The starting design is an antibody Fv directed against a PepSY domain-containing protein from Enterobacterales. All structures are models, and every effect on binding is a computed estimate that has not been tested experimentally.

Target: MKKVFLITALSLGIVATANAAYISGDYPVCISENAFDRLHTAASHDDKEAVAKLMQTECLFLKEGFPIEKVVSQGWTSGVAHVKVYVKGSGEIIDVWTNSENLKSGKK

Starting design: VH: EVQLVESGGGLVQPGGSLRLSCAASGFTISSDDMVWVRQAPGKGLEWVAFIKYNGSLKYYADTMKGRFTISRDNSKNTLYLQMNSLRAEDTAVYYCTRDDAKNPERNVWGQGTLVTVSS VL: DIQMTQSPSSLSASVGDRVTITCSASSSVSDVYWYQQKPGKSPKPWIYRTSNLLSGVPSRFSGSGSGTDFTLTISSLQPEDFATYYCQHNDLYTLTFGQGTKVEIK

Folding the sequences together gives this model.
Amino acid sequence: MKKVFLITALSLGIVATANAAYISGDYPVCISENAFDRLHTAASHDDKEAVAKLMQTECLFLKEGFPIEKVVSQGWTSGVAHVKVYVKGSGEIIDVWTNSENLKSGKK
Amino acid sequence: EVQLVESGGGLVQPGGSLRLSCAASGFTISSDDMVWVRQAPGKGLEWVAFIKYNGSLKYYADTMKGRFTISRDNSKNTLYLQMNSLRAEDTAVYYCTRDDAKNPERNVWGQGTLVTVSS
Amino acid sequence: DIQMTQSPSSLSASVGDRVTITCSASSSVSDVYWYQQKPGKSPKPWIYRTSNLLSGVPSRFSGSGSGTDFTLTISSLQPEDFATYYCQHNDLYTLTFGQGTKVEIK
Repeated sequence: MKKVFLITALSLGIVATANAAYISGDYPVCISENAFDRLHTAASHDDKEAVAKLMQTECLFLKEGFPIEKVVSQGWTSGVAHVKVYVKGSGEIIDVWTNSENLKSGKK
Repeated sequence: EVQLVESGGGLVQPGGSLRLSCAASGFTISSDDMVWVRQAPGKGLEWVAFIKYNGSLKYYADTMKGRFTISRDNSKNTLYLQMNSLRAEDTAVYYCTRDDAKNPERNVWGQGTLVTVSS
Repeated sequence: DIQMTQSPSSLSASVGDRVTITCSASSSVSDVYWYQQKPGKSPKPWIYRTSNLLSGVPSRFSGSGSGTDFTLTISSLQPEDFATYYCQHNDLYTLTFGQGTKVEIK
């Protein structure tokens, strides 16, 4: 039997609908929950050095319109969203944590 | 059956202290952020305190800072509110509630426990 | 600190009426949450993230809005809709409730 299969699973995870979620770009994202919590704590204490270090290592701004693969969680209390984003080039899906305000939905 | 049950309310004099408990059954609180919300008789809802699922972050409404302490014991499946230096304006029904951020359909509120601060 | 102001504070309406409750934020917010509370009972989650009805919420309820202005609408008021409705916003670990809107059935 011929086992000629194209890997199409990655393309299914990227298919966007008219209501697909995306990043606003106005808020940072962090690659771990602990990093996001440390970023918030540092910012709330006006610790500019700690904020700068986190933004150089574990946190970043994603471009406006950056696609969200999945919203994993978004609680009503914390205002923190856990989302999965697709890393162009490597094909990996990574977890990031960000403000709920950073999540937008497109209606067309 | 999923429940949250508050206890520890009662009558207390101004300046006194109470410790409220919120016991969960039918689920474990170890993955949930938890809050206390209060409601004075005939008044609206007022947020009191927030605690992260692992206890690493706690936040309070400004009027409660320094007087109230939120805590959790995940091994006992219980949330706590330690209230010190109580005032007449703290008279309210105190509710606990969970944040199941993955499944908002599972969010429940307790039935409340009444705290009355009066001489 | 974002303040949430509900309008009206109370209203009376007849069965079958369309009812609109407004929630206004002092500055732009991403979403609001709505709760129904009947006398002597704890609040019930009703609408999450502006427009999503919780399971068991009748389809006559809807939520909408963005920026600073949000609404809860009941398309045809029923006797069981007698309650006080609260809107709520969160700003990273902190929560603010509106003062509530009491809906009375004539």

Numbering is sequential along each chain. Binder residues are marked heavy or light, and the rest belong to the target. The Fv sits over the target loop from Gln74 to Gly79, with both chains surrounding Trp76. Heavy Asp99 hydrogen-bonds to Trp76 and Thr77, while CDR-H2 and CDR-L3 also reach a helix bearing Glu33, Asp37 and His40.

## Light Tyr33 to Val

Predicted affinity after changing light Tyr33 to Val stands below that of the starting design. Both side chains in this CDR-L1 position pack against the target's Trp76, but the surrounding contacts shift: heavy Pro104 and Asn107 engage the tryptophan as heavy Thr97 and Arg98 release it. Valine probably offers too little surface to replace an aromatic ring, and the tyrosine stays.

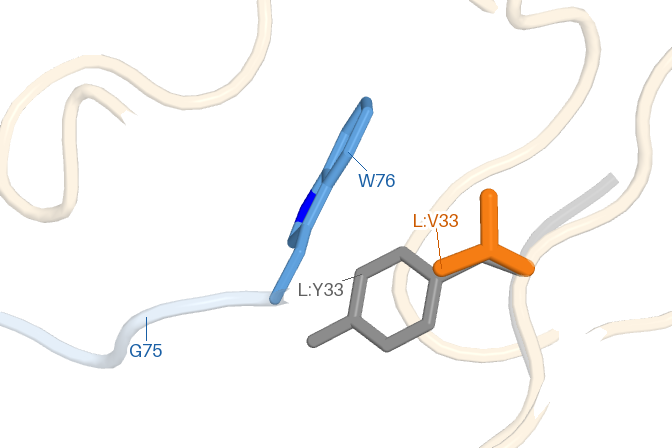
Light Tyr33 to Val beside Gly75 and Trp76, with the old side chain gray, the new one orange and target residues blue. Throughout, dashed lines are the polar contacts of just the one model drawn; the description keeps to bonds found in a majority of the models.

## Light Arg49 to Glu

The predicted effect of light Arg49 to Glu on binding is strongly detrimental. The CDR-L2 arginine lies against Gln74 and hydrogen-bonds to its backbone, whereas the glutamate candidate cannot be placed reliably on the target. Losing a long hydrogen-bond donor and reversing its charge are plausible causes, though no new contacts can be read.

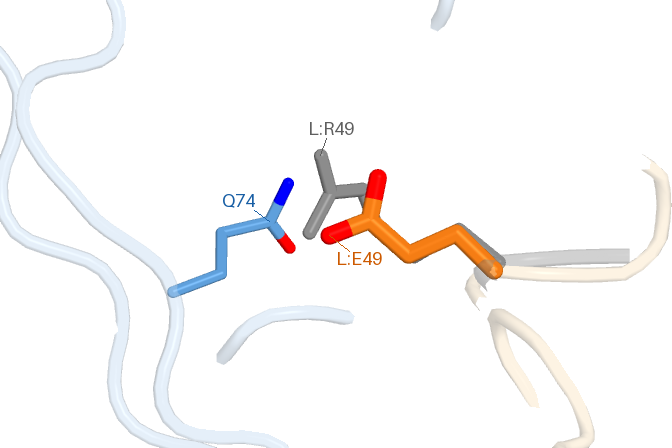
Light Arg49 to Glu, with the target's Gln74.

## Heavy Asn107 to His

Following the change of heavy Asn107 to His, modelled binding is enhanced. The CDR-H3 asparagine only grazes Trp76, while the histidine packs against it, plausibly because a ring offers a broader face. Heavy Pro104 takes over from heavy Arg98 in making a backbone hydrogen bond to Trp76, and light Tyr33 gains a bond to the Gly75 backbone. This candidate becomes the best design so far.

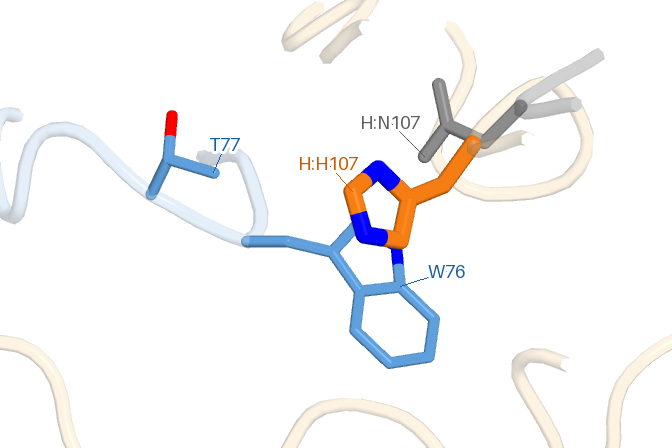
Heavy Asn107 to His near the target's Trp76 and Thr77.

## Heavy His107 to Pro

Computed affinity after heavy His107 to Pro stands above that of the best design so far. Proline also packs against Trp76, and the other contacts hold, so they do not explain the gain. Its nonpolar ring may suit the indole, or its restricted backbone may steady CDR-H3. The proline is carried forward.

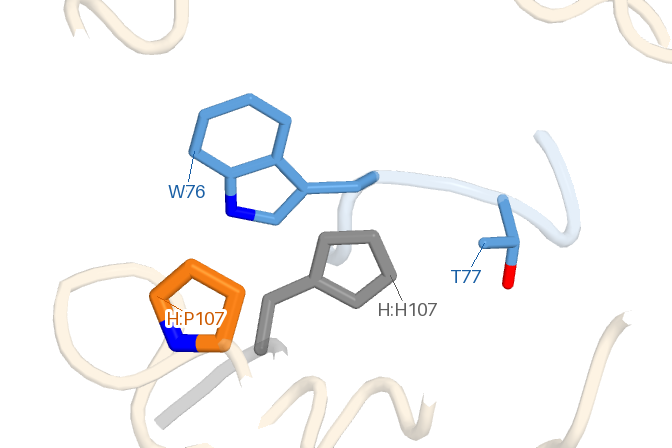
Heavy His107 to Pro near the target's Trp76 and Thr77.

## Heavy Ala101 to Gly

The effect of heavy Ala101 to Gly is predicted to be highly unfavorable. The hydrogen bond between this CDR-H3 backbone and that of Gln74 survives, but heavy Pro104 and Pro107 lose their hold on Trp76, and light Tyr33 loses its bond to Gly75. Other contacts with Trp76 form without compensating. Glycine may leave the loop too flexible.

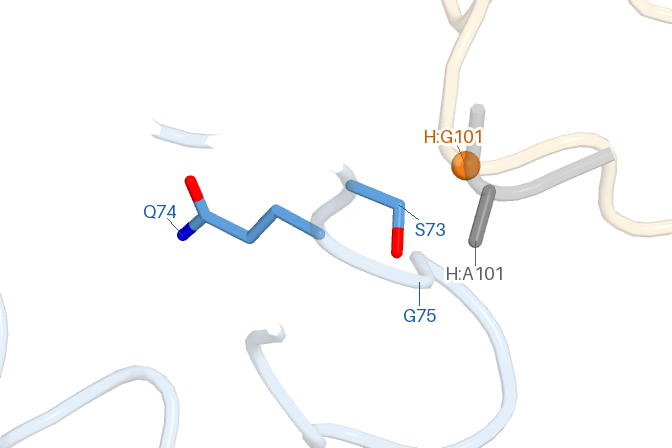
Heavy Ala101 to Gly alongside the target's Ser73, Gln74 and Gly75.

## Heavy Ala101 to Pro

With heavy Ala101 changed to Pro, predicted binding is reduced. Proline keeps the backbone bond to Gln74 and adds packing against it, yet heavy Pro104 and Pro107 again disengage from Trp76. Since both a freer and a stiffer residue fare worse, alanine seems to suit the shape this loop needs, and it is retained.

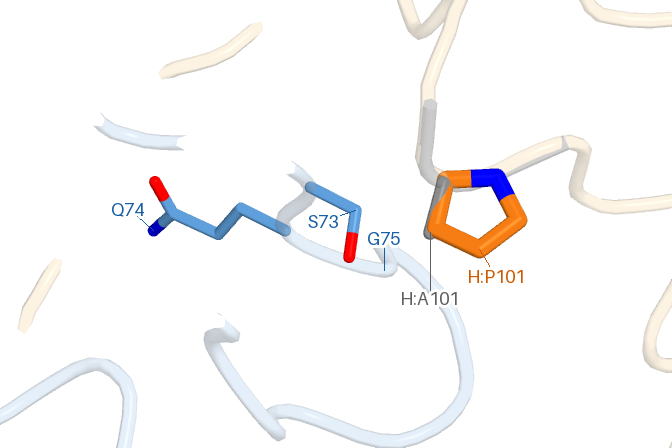
Heavy Ala101 to Pro alongside the target's Ser73, Gln74 and Gly75.

## Light Leu95 to Ile

Expected affinity after light Leu95 to Ile falls below that of the best design so far. Either isomer packs against Thr77 from CDR-L3, but here heavy Pro104, heavy Pro107 and light Tyr35 give up contact with Trp76, while heavy Thr97 and light Gln88 gain it. Branching closer to the backbone may disturb how the target loop seats. The candidate is set aside.

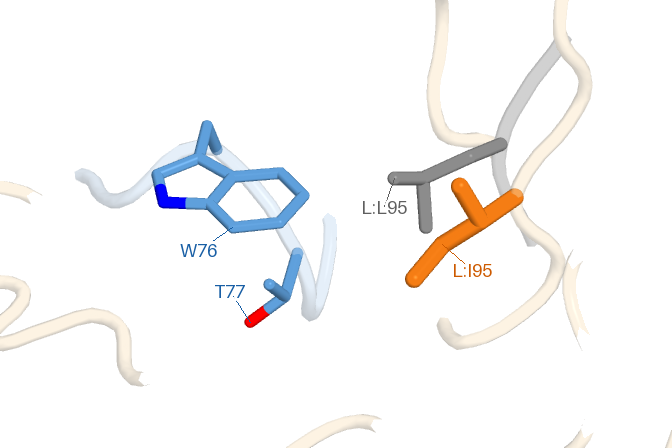
Light Leu95 to Ile near the target's Trp76 and Thr77.

## Light Asp31 to Tyr and Leu95 to Ile

The joint effect of light Asp31 to Tyr and light Leu95 to Ile on modelled binding is favorable. In CDR-L1, the aspartate scarcely reaches Gln74, whereas tyrosine packs against Gln74 and Leu103 and hydrogen-bonds to the Leu103 backbone. Light Ile95 still rests on Thr77, and light Tyr93 loses its bond to Asp37.

Because the isoleucine alone was unfavorable, the gain points to the tyrosine, whose long ring and hydroxyl can bridge separate target loops. Both changes are carried forward.

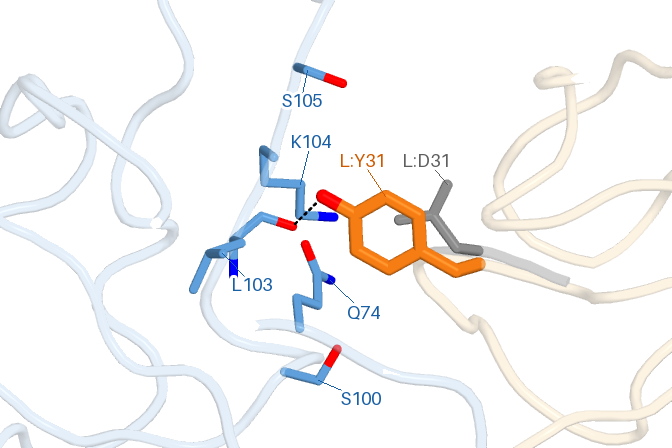
Light Asp31 to Tyr among the target's Gln74, Ser100, Leu103, Lys104 and Ser105.

## Heavy Pro107 to His

Following the return of heavy Pro107 to His, predicted binding is essentially unaltered. Both rings pack against Trp76, although light Asn90 loses its packing there. Proline's earlier advantage does not reappear, so it may depend on the rest of the design. Proline remains in place.

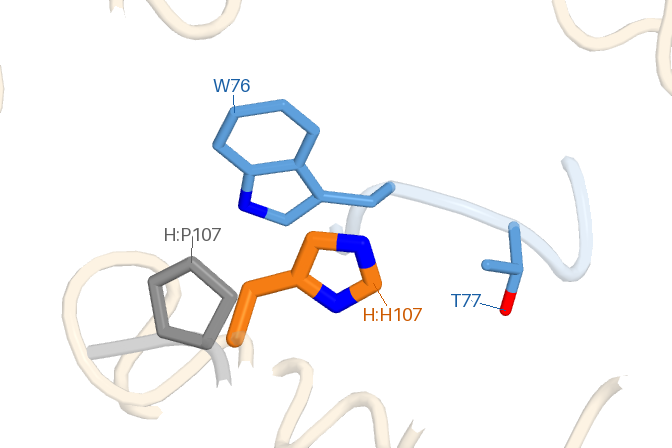
Heavy Pro107 to His near the target's Trp76 and Thr77.

## Light Tyr93 to Lys

Computed affinity after light Tyr93 to Lys stands far below that of the best design so far. The CDR-L3 tyrosine packs against His40, Ser78 and Val80, and its backbone pairs with that of Ser78. Lysine makes no lasting contact, and heavy Tyr59 loses its bond to His40 as the interface rearranges. A flexible, charged chain appears to be a poor substitute for a ring wedged between helix and loop.

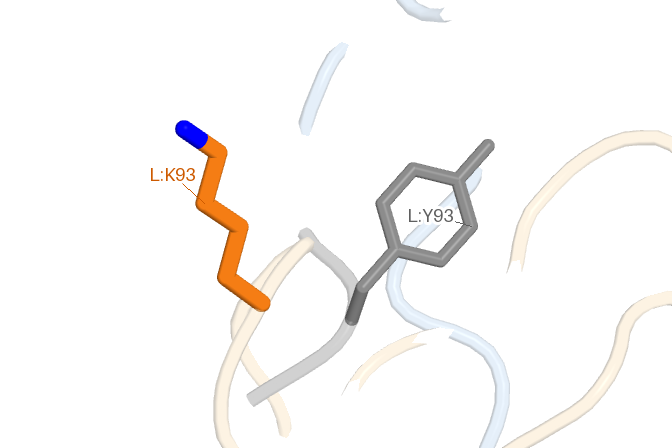
Light Tyr93 to Lys, with the old binder overlaid on the new pose and no target residue near enough to draw.

## Light Val29 to Ile

The predicted effect of light Val29 to Ile is about neutral. Both residues merely brush Glu101 from CDR-L1, so an extra methylene probably has little to meet. Light Asn90 gains packing on Gly79 and light Tyr93 regains its bond to Asp37, without evident benefit. Valine is kept.

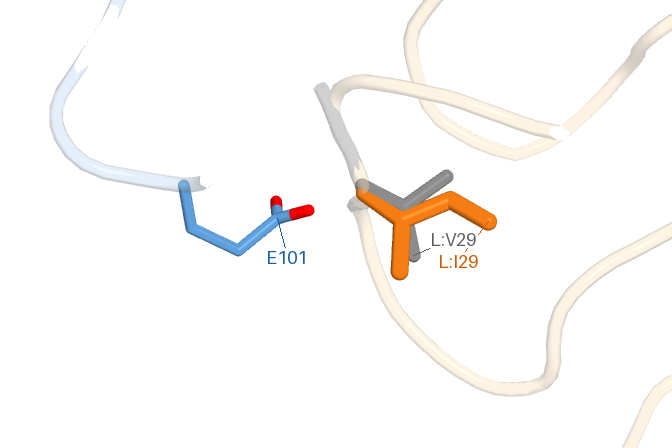
Light Val29 to Ile near the target's Glu101.

## Heavy Asp33 to Thr and Pro107 to Ile

After heavy Asp33 to Thr together with heavy Pro107 to Ile, modelled binding is sharply reduced. Beforehand, the CDR-H1 aspartate lies at the fringe of Thr77 and Ser78, and the proline packs on Trp76. The candidate has no dependable binding arrangement, so contacts cannot explain the loss, and neither change can be singled out.

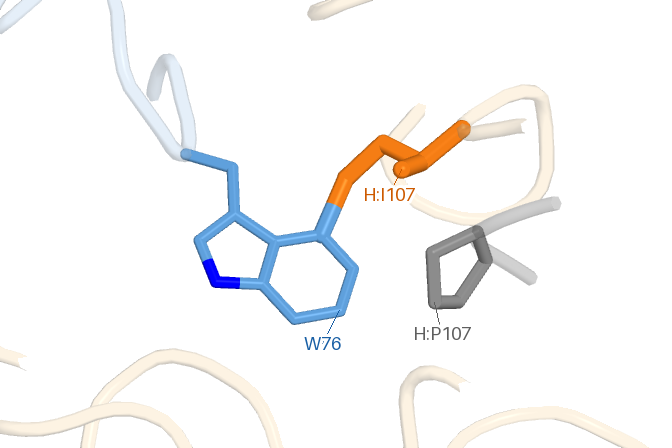
Heavy Pro107 to Ile, with the target's Trp76.

## Heavy Lys52 to Arg

Predicted affinity after heavy Lys52 to Arg lies well beneath that of the best design so far. Arginine preserves the CDR-H2 salt bridges to Glu33 and Asp37 but not lysine's packing on Glu33. Heavy Tyr53 and Tyr59 lose their bonds to Glu33 and His40, and heavy Phe50 leaves Thr77. The bulkier guanidinium group probably displaces its neighbors, so keeping the charge is not enough.

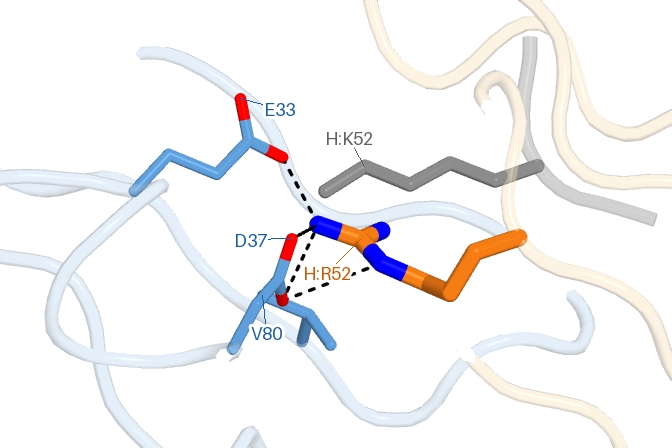
Heavy Lys52 to Arg with the target's Glu33, Asp37 and Val80.

## Heavy Phe50 to Leu

The computed effect of heavy Phe50 to Leu is severely detrimental. The CDR-H2 phenylalanine covers Thr77 and Ser78, while leucine only skims Thr77. Heavy Tyr53 also loses its bond to Glu33, and new contacts elsewhere do not make up the difference. Hydrophobicity without the ring's reach appears insufficient.

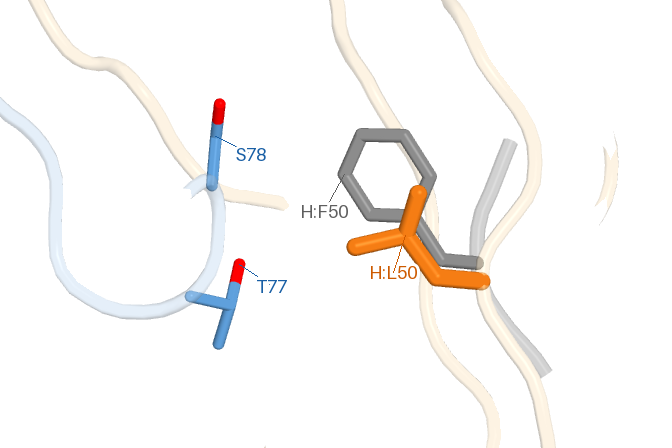
Heavy Phe50 to Leu facing the target's Thr77 and Ser78.

## Heavy Phe50 to Asn

Following heavy Phe50 to Asn, expected binding is greatly reduced. Asparagine likewise abandons Ser78 and hardly meets Thr77, and heavy Tyr53 loses both its bond and its packing with Glu33. That polar and nonpolar replacements fare alike suggests that size and shape matter most here.

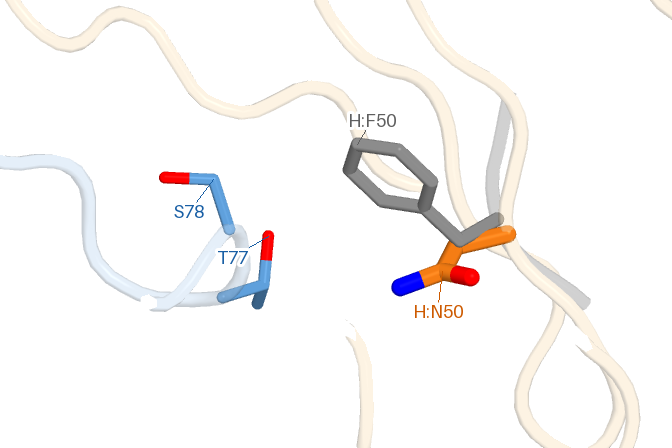
Heavy Phe50 to Asn facing the target's Thr77 and Ser78.

## Heavy Asp33 to Gln and Phe50 to Ile

Modelled affinity after heavy Asp33 to Gln and heavy Phe50 to Ile stands far below that of the best design so far. The longer glutamine gains packing on Ser78, but isoleucine makes only glancing contact with Thr77, and light Tyr31 loses its bond to Leu103. The result fits the other replacements of the phenylalanine, although the glutamine's share is unknown.

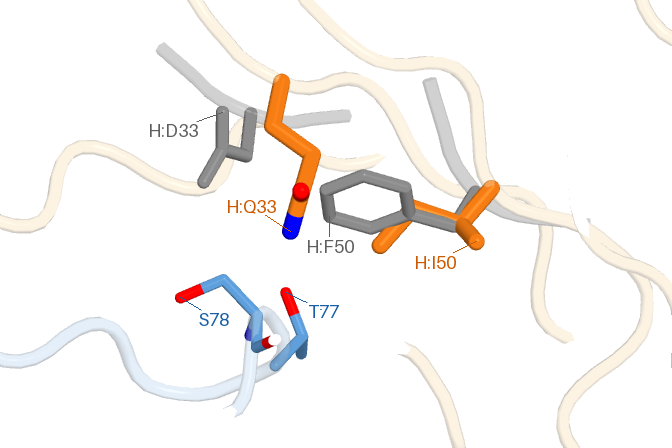
Heavy Phe50 to Ile and heavy Asp33 to Gln near the target's Thr77 and Ser78.

## Heavy Ala101 to Gly and light Leu54 to Glu

Together, heavy Ala101 to Gly and light Leu54 to Glu have a strongly adverse predicted effect. Glycine again keeps the backbone bond to Gln74 while heavy Pro104 and Pro107 release Trp76. In CDR-L2, leucine packs on Trp76, but glutamate finds no stable partner. A carboxylate seems ill suited to this nonpolar pocket, yet glycine alone was already very costly, leaving the glutamate's contribution unresolved.

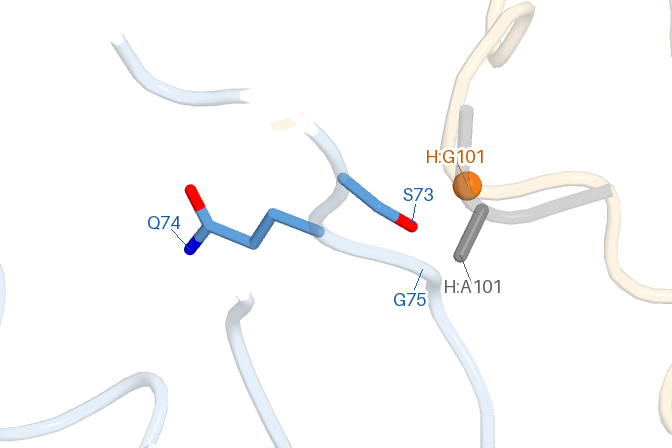
Heavy Ala101 to Gly alongside the target's Ser73, Gln74 and Gly75.

## Heavy Ala101 to Pro and light Ile95 to Leu

Following heavy Ala101 to Pro with light Ile95 to Leu, computed binding is reduced. Proline maintains the backbone bond to Gln74, leucine adds Trp76 to the existing contact with Thr77, and light Tyr93 bonds to Asp37. These contacts do not account for the decline. It agrees with the earlier proline result, but the changes cannot be separated, and neither is adopted.

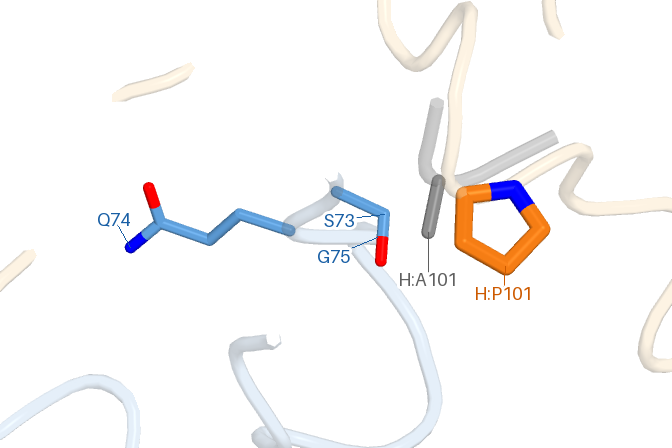
Heavy Ala101 to Pro alongside the target's Ser73, Gln74 and Gly75.

## The resulting design and the target's preferences

The best design overall carries heavy Asn107 to Pro, light Asp31 to Tyr and light Leu95 to Ile. It is predicted to bind far better than the starting design, and its interface is modelled with confidence.

Final design: VH: EVQLVESGGGLVQPGGSLRLSCAASGFTISSDDMVWVRQAPGKGLEWVAFIKYNGSLKYYADTMKGRFTISRDNSKNTLYLQMNSLRAEDTAVYYCTRDDAKNPERPVWGQGTLVTVSS VL: DIQMTQSPSSLSASVGDRVTITCSASSSVSYVYWYQQKPGKSPKPWIYRTSNLLSGVPSRFSGSGSGTDFTLTISSLQPEDFATYYCQHNDLYTITFGQGTKVEIK

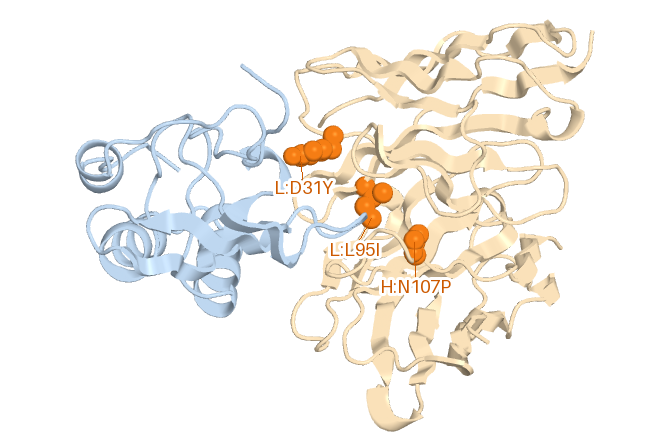
The final complex, with the target pale blue, the binder pale orange and side chains that differ from the start as orange spheres.

The predictions favor enclosing the target's Trp76 between the chains, with an aromatic residue at light 33 and a compact ring, proline or histidine, at heavy 107. Around this pocket they favor phenylalanine at heavy 50 over Thr77 and Ser78, tyrosine at light 93 against His40, Ser78 and Val80, and tyrosine at light 31 spanning Gln74 and Leu103. The preferred designs also keep heavy Asp99 bonded to the target loop, light Arg49 and heavy Ala101 at Gln74, and heavy Lys52 paired with Glu33 and Asp37.

Light 29 tolerates valine or isoleucine, and isoleucine at light 95 shows no benefit of its own. The models argue against replacing the interface aromatics with smaller or flexible side chains, placing glycine or proline at heavy 101, reversing the charge at light 49, or treating arginine as equivalent to lysine at heavy 52.